# Reshaping a helical minibinder against a bacterial PIN domain

We start with a 66-residue minibinder, two helices joined by a short loop, lying against a bacterial PIN domain-containing protein.

The target: MIKVYFDNCVYNRPFDDQGNERVLIEARAFYIILKWIEDGKITSINSDALEYENGMTPDPDRRIRIKTYLAMTKAHAKFSESLAERAKEIVGLGMRGMDAVHIAMAEHENAEYFVTCDDGIIKRAKEFSEMLRVKVCSILKFLEEVMQYGEDN

The starting binder: MSEEERLIEEIREELREAYEDFVRALGSGTPEEWVKAFNDWMSFADLAEAMIEALEELRRERERRR

The two are predicted to dock like this:
Amino acid sequence: MIKVYFDNCVYNRPFDDQGNERVLIEARAFYIILKWIEDGKITSINSDALEYENGMTPDPDRRIRIKTYLAMTKAHAKFSESLAERAKEIVGLGMRGMDAVHIAMAEHENAEYFVTCDDGIIKRAKEFSEMLRVKVCSILKFLEEVMQYGEDN
Amino acid sequence: MSEEERLIEEIREELREAYEDFVRALGSGTPEEWVKAFNDWMSFADLAEAMIEALEELRRERERRR
């Protein structure tokens, strides 16, 4: 069973400006992935960071909808001193602080994939891939991997 | 803007400030300082959620009567 952690920007993609072609494609891909989670074919992971960042969203429709996506998760990473220590190590590799917190959350729950819309996170993670415990990739790359795994392979 | 809506906006502004304090702490500081700042944000967020829900219920009740 593939375990995946989605960055907050991924959860927000369906509510971003769909007039942007990349946003539209990524939102469509995320909806396909959500159906796989609902069907139990892959497992998503929640965290304190995801919950409290979503709680700050002022649009109640967006906030509530993302909360339902977070309710589909099977695990929840809590922020702790040991998690903060790991996040600080990841910052030391060159990741920004909040991105490092999210990655540490994913590692804590033994996620295989950390999925993000941020090309900067993907680029930095590629430089340190041997030192991270998760594979960092885009929504489209993750969909590619899942379709190969879950369909015929 | 109703009184409930104004209070909700004030609570959300304070919540944003607590989050920004946590994010600033991530730029420097020790893991202990990060945990404290996160706990402060998390504690206020839990309280804010409860207060906003109560204010939303009061606004819905007033609209229902009117």
């Amino acid at each position: 069973m593939i375990k995946v952690y989605f960055d907050n920007c991924v959860y927000n993609r369906p509510f971003d400006d769909q007039g942007n072609e990349r946003v539209l494609i990524e939102a469509r891909a995320f909806y396909i992935i959500l159906k796989w989670i609902e069907d139990g074919k892959i497992t998503s992971i929640n965290s304190d960071a995801l919950e409290y960042e979503n709680g700050m969203t002022p649009d109640p429709d967006r906030r509530i909808r993302i909360k339902t996506y977070l309710a589909m998760t099977k695990a929840h990473a809590k922020f702790s001193e040991s998690l903060a220590e790991r996040a600080k190590e990841i910052v030391g590799l060159g990741m920004r602080g909040m991105d490092a917190v999210h990655i540490a959350m994913a590692e804590h729950e033994n996620a295989e994939y950390f999925v993000t819309c941020d090309d900067g996170i993907i680029k930095r993670a590629k430089e340190f891939s041997e030192m991270l415990r998760v594979k960092v990739c885009s929504i489209l790359k993750f969909l590619e991997e899942v379709m190969q795994y879950g369909e015929d392979n | 803007m109703s009184e409930e809506e104004r209070l909700i906006e004030e609570i959300r502004e304070e919540l944003r400030e607590a989050y920004e304090d946590f994010v600033r702490a991530l730029g420097s500081g020790t893991p202990e300082e990060w945990v404290k700042a996160f706990n402060d944000w998390m504690s206020f967020a839990d309280l804010a959620e409860a207060m906003i829900e109560a204010l939303e219920e009061l606004r819905r009740e007033r609209e229902r009567r009117r």

The binder's first helix runs from target Met56 toward Met98 and Val101. Its loop meets target Lys88, and its second helix returns past target Phe79 to Tyr52. Every structure we discuss is computed, and every change in binding is a prediction rather than a measurement.

Mutations are always in the binder, and each trial is compared with the working design, the best so far.

## Trial 1: Val35His + Glu49Ile

Val35 rests against target Phe79 and Glu81, while Glu49 only grazes target Lys67. Applied to this binder, the pair is predicted to be strongly detrimental. No reliable bound arrangement emerges, so we cannot tell which mutation is responsible. We keep the starting design.

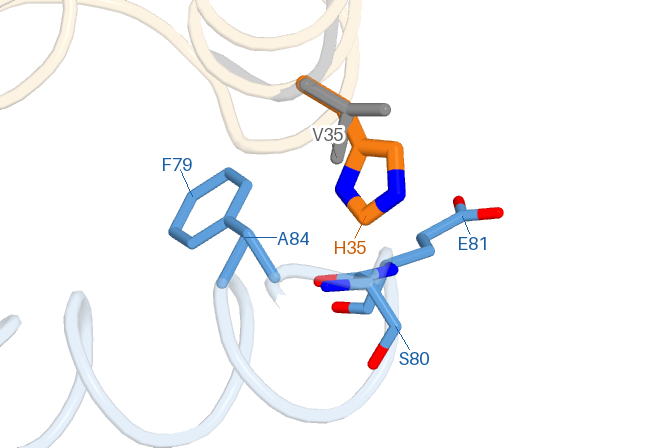
Val35His laid onto the earlier pose near target Phe79 and Glu81, with the old side chain gray, the new one orange and target residues blue. Each close-up shows one of several predicted models, with close polar atoms joined by dashes; the description keeps to bonds found in a majority of the models.

## Trial 2: Leu26Val + Glu49Arg

Leu26 lies on target Gly97, Met98 and Val101, and Glu49 is at the fringe by target Lys67. What these mutations produce is weaker predicted binding, again without a dependable pose. Arginine may repel that lysine, but the two changes cannot be separated here. Neither is kept.

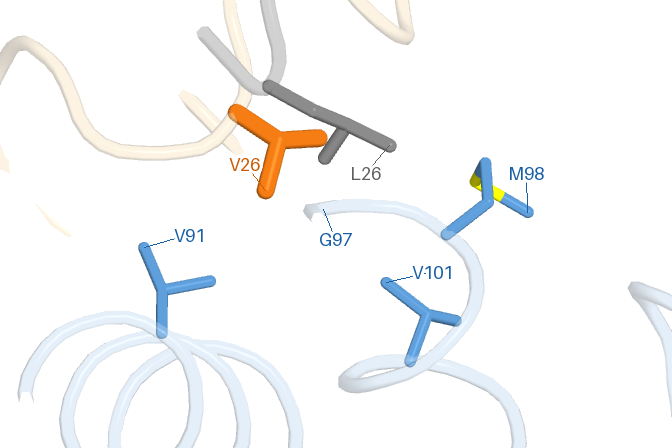
Leu26Val beside target Gly97, Met98 and Val101.

## Trial 3: Pro31Lys

Pro31, near the start of the second helix, touches target Ala84, Glu85 and Lys88. For this binder, Pro31Lys greatly hinders predicted binding. With no trustworthy pose, we can only infer that a positive charge sits poorly beside target Lys88. Proline stays.

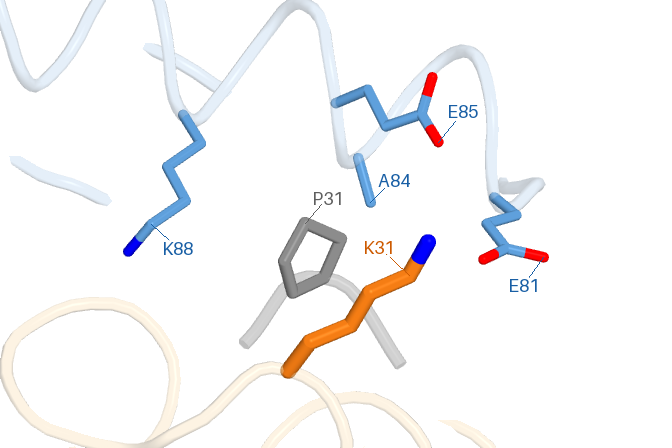
Pro31Lys laid onto the earlier pose, near target Ala84, Glu85 and Lys88.

## Trial 4: Trp34Val

Trp34 presses its large ring against target Phe79, Ala84, Ala87 and Lys88. Applied here, Trp34Val is predicted to be highly beneficial, and it gives us a new working design.

Valine keeps all those partners except Ala87. Elsewhere, binder Phe22 reaches target Val101, binder Val23 reaches target Met98, and the backbone of binder Leu26 hydrogen-bonds to target Lys88. Binder Leu26 loses target Met98, and binder Val35 loses target Phe79. Tryptophan was probably too bulky to let the neighboring helix settle.

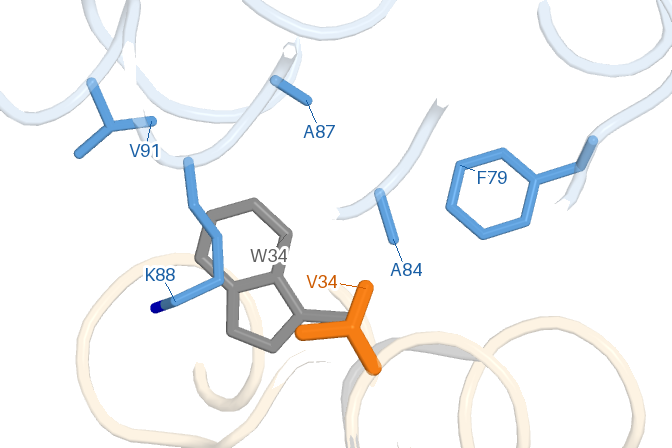
Trp34Val among target Phe79, Ala84, Ala87 and Lys88.

## Trial 5: Leu26Lys + Gly29Phe + Phe38Glu

Leu26 covers target Gly97 and Val101, and both its backbone and that of Gly29 bond to target Lys88. Phe38 contacts target Asp48 and Phe79. What the trio produces is much weaker predicted binding, and we set it aside.

There is no credible pose to inspect. Charging two nonpolar positions could be costly, as could replacing a flexible loop glycine.

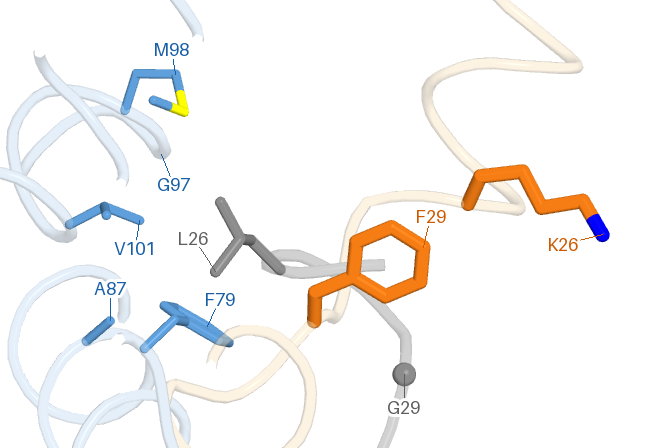
Leu26Lys and Gly29Phe laid onto the earlier pose, near target Ala87, Gly97 and Val101.

## Trial 6: Arg12Phe + Met42Lys

Arg12 touches target Pro58 and sits near the like-charged target Arg63. Met42 lies on target Tyr52. For this binder, the pair helps predicted binding, and both mutations carry forward.

Phe12 spreads across target Met56, Thr57 and Pro58. Lys42 stays on target Tyr52, which binder Phe38 now touches too. Trading repulsion for ring packing is a plausible explanation, though neither mutation is tested alone.

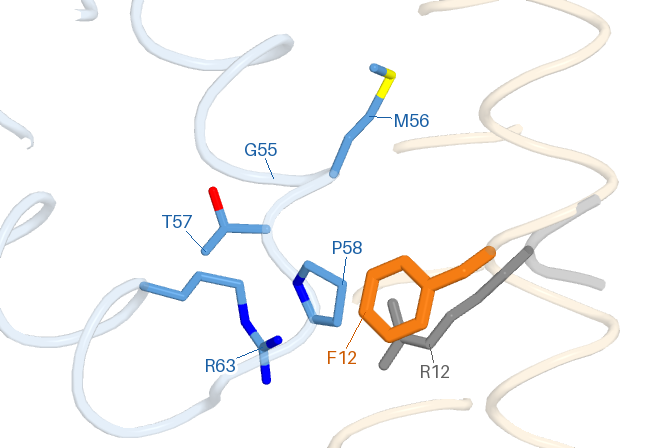
Arg12Phe near target Met56, Thr57, Pro58 and Arg63.

## Trial 7: Tyr19Glu + Pro31Met + Val35Asn

Tyr19 hydrogen-bonds to target Glu53 and leans on target Met56 and Met98. Pro31 meets target Glu85 and Lys88, and Val35 meets target Glu81. Together, these mutations are predicted to be detrimental, so the working design stands.

Glu19 replaces the hydrogen bond with a like charge beside target Glu53. Met31 adds target Ala84, but Asn35 makes only glancing contact, and binder Leu26 and Val34 both lose packing. Repulsion is a likely contributor, though not an isolated one.

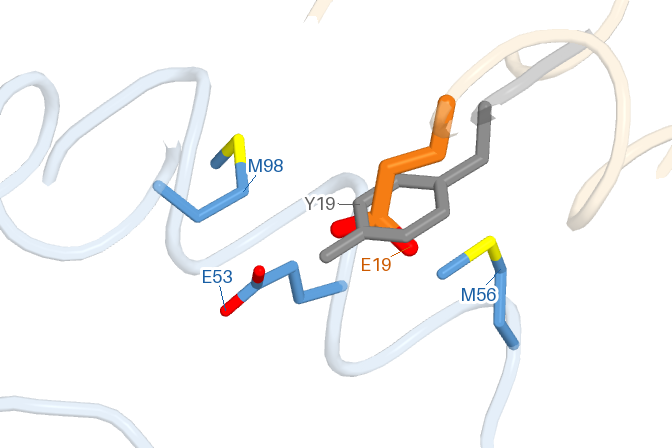
Tyr19Glu beside target Glu53, Met56 and Met98.

## Trial 8: Leu15Met + Glu32Pro + Glu49Gly

Leu15 rests on target Met56, Glu32 is near the like-charged target Glu81, and Glu49 skims target Lys67. What we get is essentially unaltered predicted binding, and nothing carries forward.

Met15 keeps the same partner, Pro32 lies against target Glu81, and Gly49 has no lasting contact. These changes may be minor, or they may cancel.

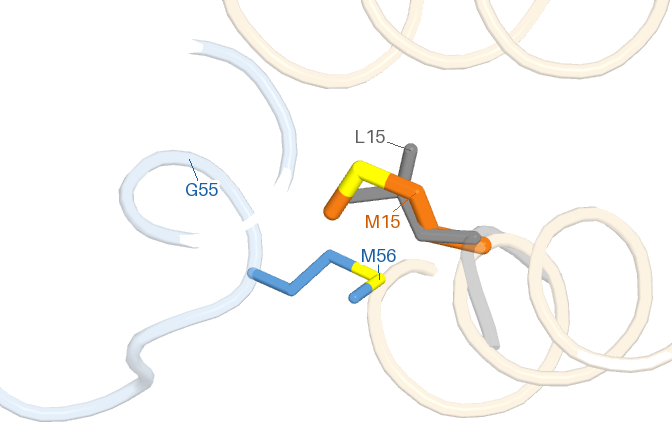
Leu15Met next to target Gly55 and Met56.

## Trial 9: Gly27Glu

Gly27, at the end of the first helix, just brushes target Lys88. For this binder, Gly27Glu is binding-neutral in the prediction. Glu27 does hydrogen-bond to the backbone of target Gly97, but that may only repay the cost of displacing water. We keep glycine.

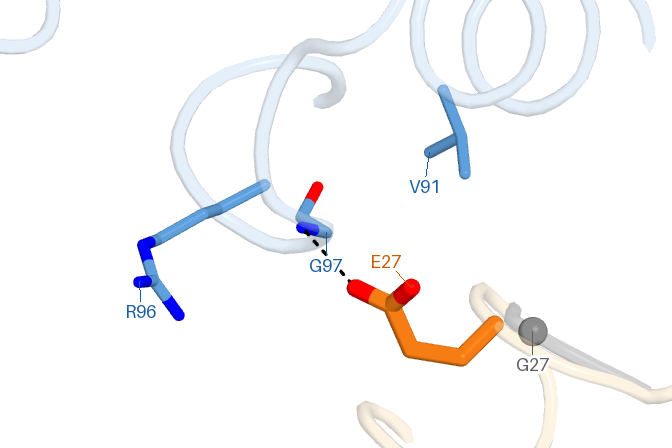
Gly27Glu near target Arg96 and Gly97.

## Trial 10: Phe22Tyr

Phe22 nestles among target Phe79, Met98 and Val101. Applied to this binder, Phe22Tyr is predicted to be severely detrimental, leaving no convincing pose. The only addition is a hydroxyl group, so this greasy pocket probably lacks either room or a hydrogen-bond partner for it. Phenylalanine stays.

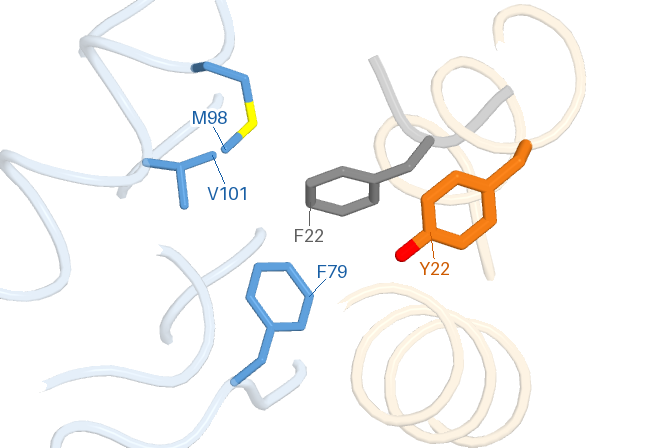
Phe22Tyr laid onto the earlier pose, among target Phe79, Met98 and Val101.

## Trial 11: Leu26Val + Gly27Glu + Pro31Val

Leu26 contacts target Gly97 and Val101, with its backbone bonded to target Lys88. Gly27 skims that lysine, and Pro31 touches it and target Glu85. What this combination produces is tighter predicted binding, and it becomes the working design.

Val26 preserves leucine's contacts. Glu27 both bonds to and packs against target Gly97, Val31 sits on target Glu81 and Glu85, and binder Trp41 gains target Met98. Gly27Glu was neutral alone, and Leu26Val appeared in a weaker variant, so the gain may depend on context. No single mutation can take the credit.

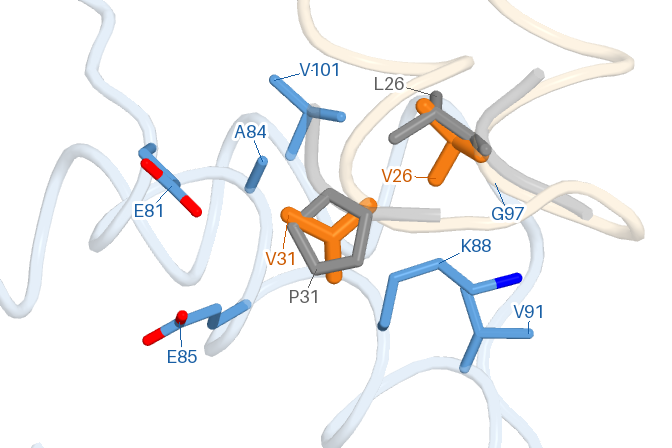
Leu26Val and Pro31Val near target Glu81, Glu85, Lys88, Gly97 and Val101.

## Trial 12: Glu13Arg + Leu15Met + Val35Lys

Glu13 has no persistent target partner, Leu15 contacts target Met56, and Val35 contacts target Glu81. For this binder, the set is predicted to be binding-neutral, and we leave it behind.

Arg13 still makes no steady contact, and Met15 keeps its partner. Lys35 forms a salt bridge with target Glu81, but a pair that is probably exposed to water may be worth little.

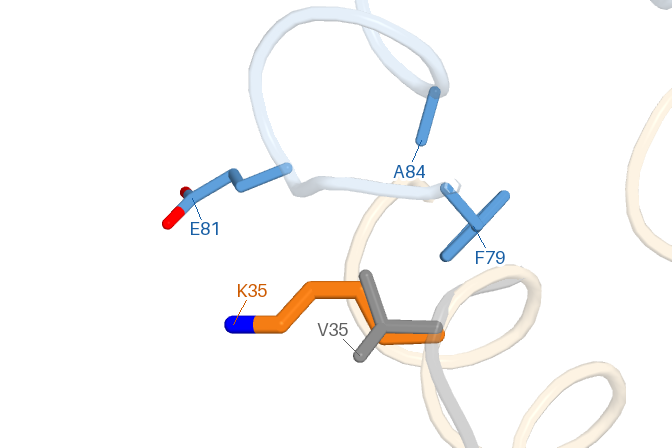
Val35Lys beside target Phe79, Glu81 and Ala84.

## Trial 13: Leu15Ala + Glu56Gln

Leu15 lies on target Met56, while the binder's own Glu56 forms a salt bridge with target Arg63. Applied here, the pair is predicted to be detrimental, and it is dropped.

Ala15 still reaches the methionine, but Gln56 hardly meets the arginine, and binder Asp46 loses its hydrogen bond to target Tyr52. Thinner packing, lost polar contacts or both could explain it.

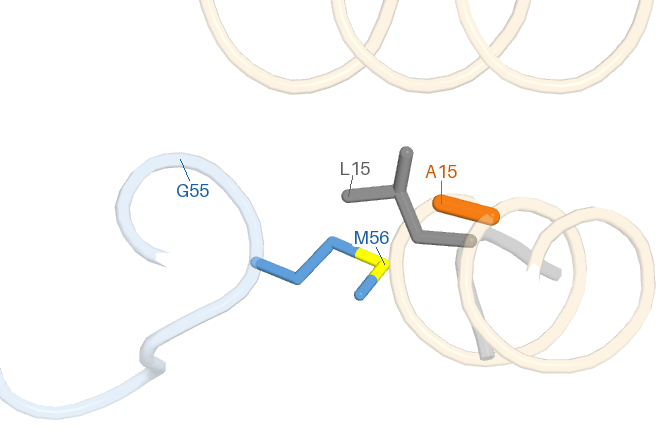
Leu15Ala next to target Gly55 and Met56.

## Trial 14: Leu15Met

Now the Leu15 contact with target Met56 is probed on its own. What Leu15Met produces is practically unaltered predicted binding. Methionine makes the same contact, suggesting that either medium-sized nonpolar side chain will serve. Leucine stays.

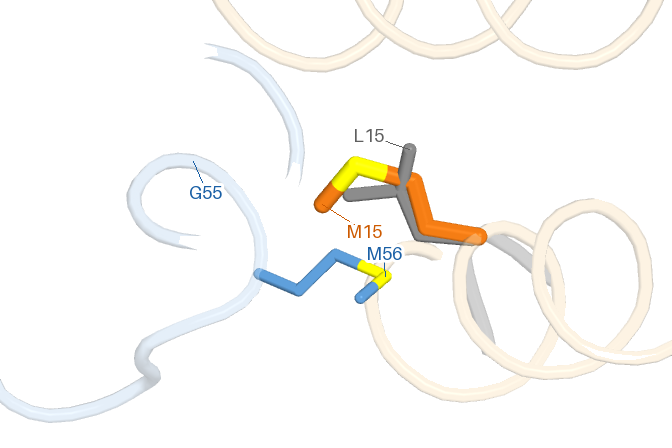
Leu15Met alongside target Gly55 and Met56.

## Trial 15: Leu15Met + Arg62Lys

Leu15 again starts on target Met56, and Arg62, near the binder's tail, has no stable target contact. For this binder, the pair is predicted to be binding-neutral. Met15 keeps its partner and Lys62 finds none, as we might expect from conservative swaps. The working design is unchanged.

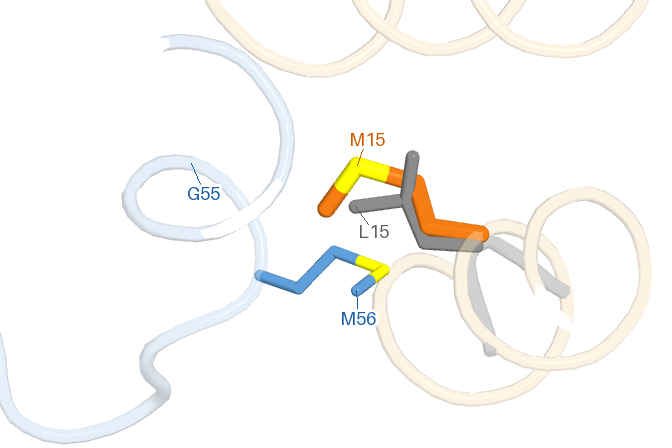
Leu15Met with target Gly55 and Met56.

## Trial 16: Phe12Trp + Glu27Thr + Phe38Val

Phe12 covers target Met56, Thr57 and Pro58, Glu27 bonds to target Gly97, and Phe38 spans target Asp48, Tyr52 and Phe79. Applied to this binder, these mutations are predicted to be heavily detrimental, and none is kept.

No dependable pose remains. Shrinking position 38 could leave a gap, but crowding at 12 or a lost bond at 27 might also matter.

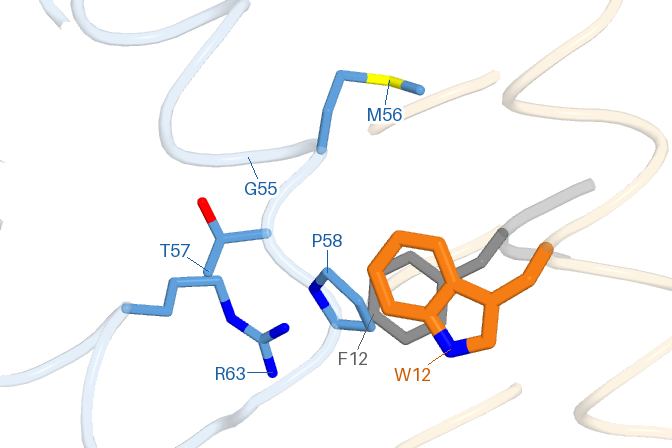
Phe12Trp laid onto the earlier pose, near target Met56, Thr57 and Pro58.

## What this target wants from a binder

The best design comes from trial 11 and carries Arg12Phe + Leu26Val + Gly27Glu + Pro31Val + Trp34Val + Met42Lys. It has a confidently modelled interface and is predicted to bind far better than the start.

Its sequence: MSEEERLIEEIFEELREAYEDFVRAVESGTVEEVVKAFNDWKSFADLAEAMIEALEELRRERERRR

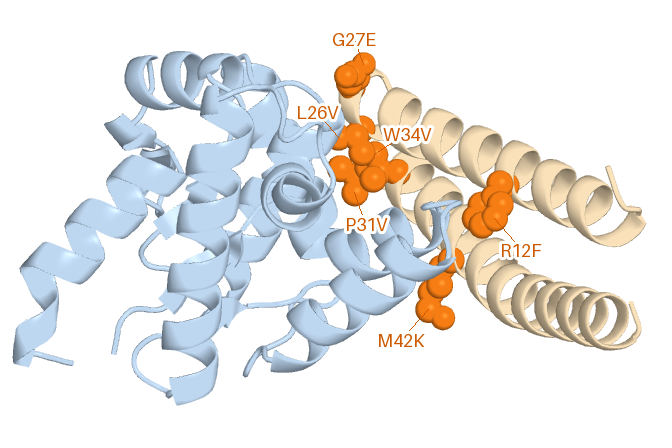
The final complex, with the target pale blue, the binder pale orange and side chains that differ from the start as orange spheres.

The predictions favor a nonpolar core with carefully sized side chains. The clearest cases are binder Phe22 in the pocket of target Phe79, Met98 and Val101, and a compact valine at binder position 34. The favored design also has valines at 26 and 31, aromatic Phe38 and Trp41 on target Tyr52, and Phe12 with leucine or methionine at 15 over target Met56.

Polar contacts complete the modelled interface. Binder Tyr19 bonds to target Glu53, Glu27 to target Gly97, Asp46 to target Tyr52, and the backbone at 26 and 29 to target Lys88. Binder Glu49 and Glu56 pair with target Lys67 and Arg63, although an extra polar contact does not guarantee a gain.

The predictions argue most directly against tyrosine at binder position 22, lysine at 31 and tryptophan at 34. More tentatively, since those mutations came in groups, they disfavor an acid at 19 and the loss of the ring at 38.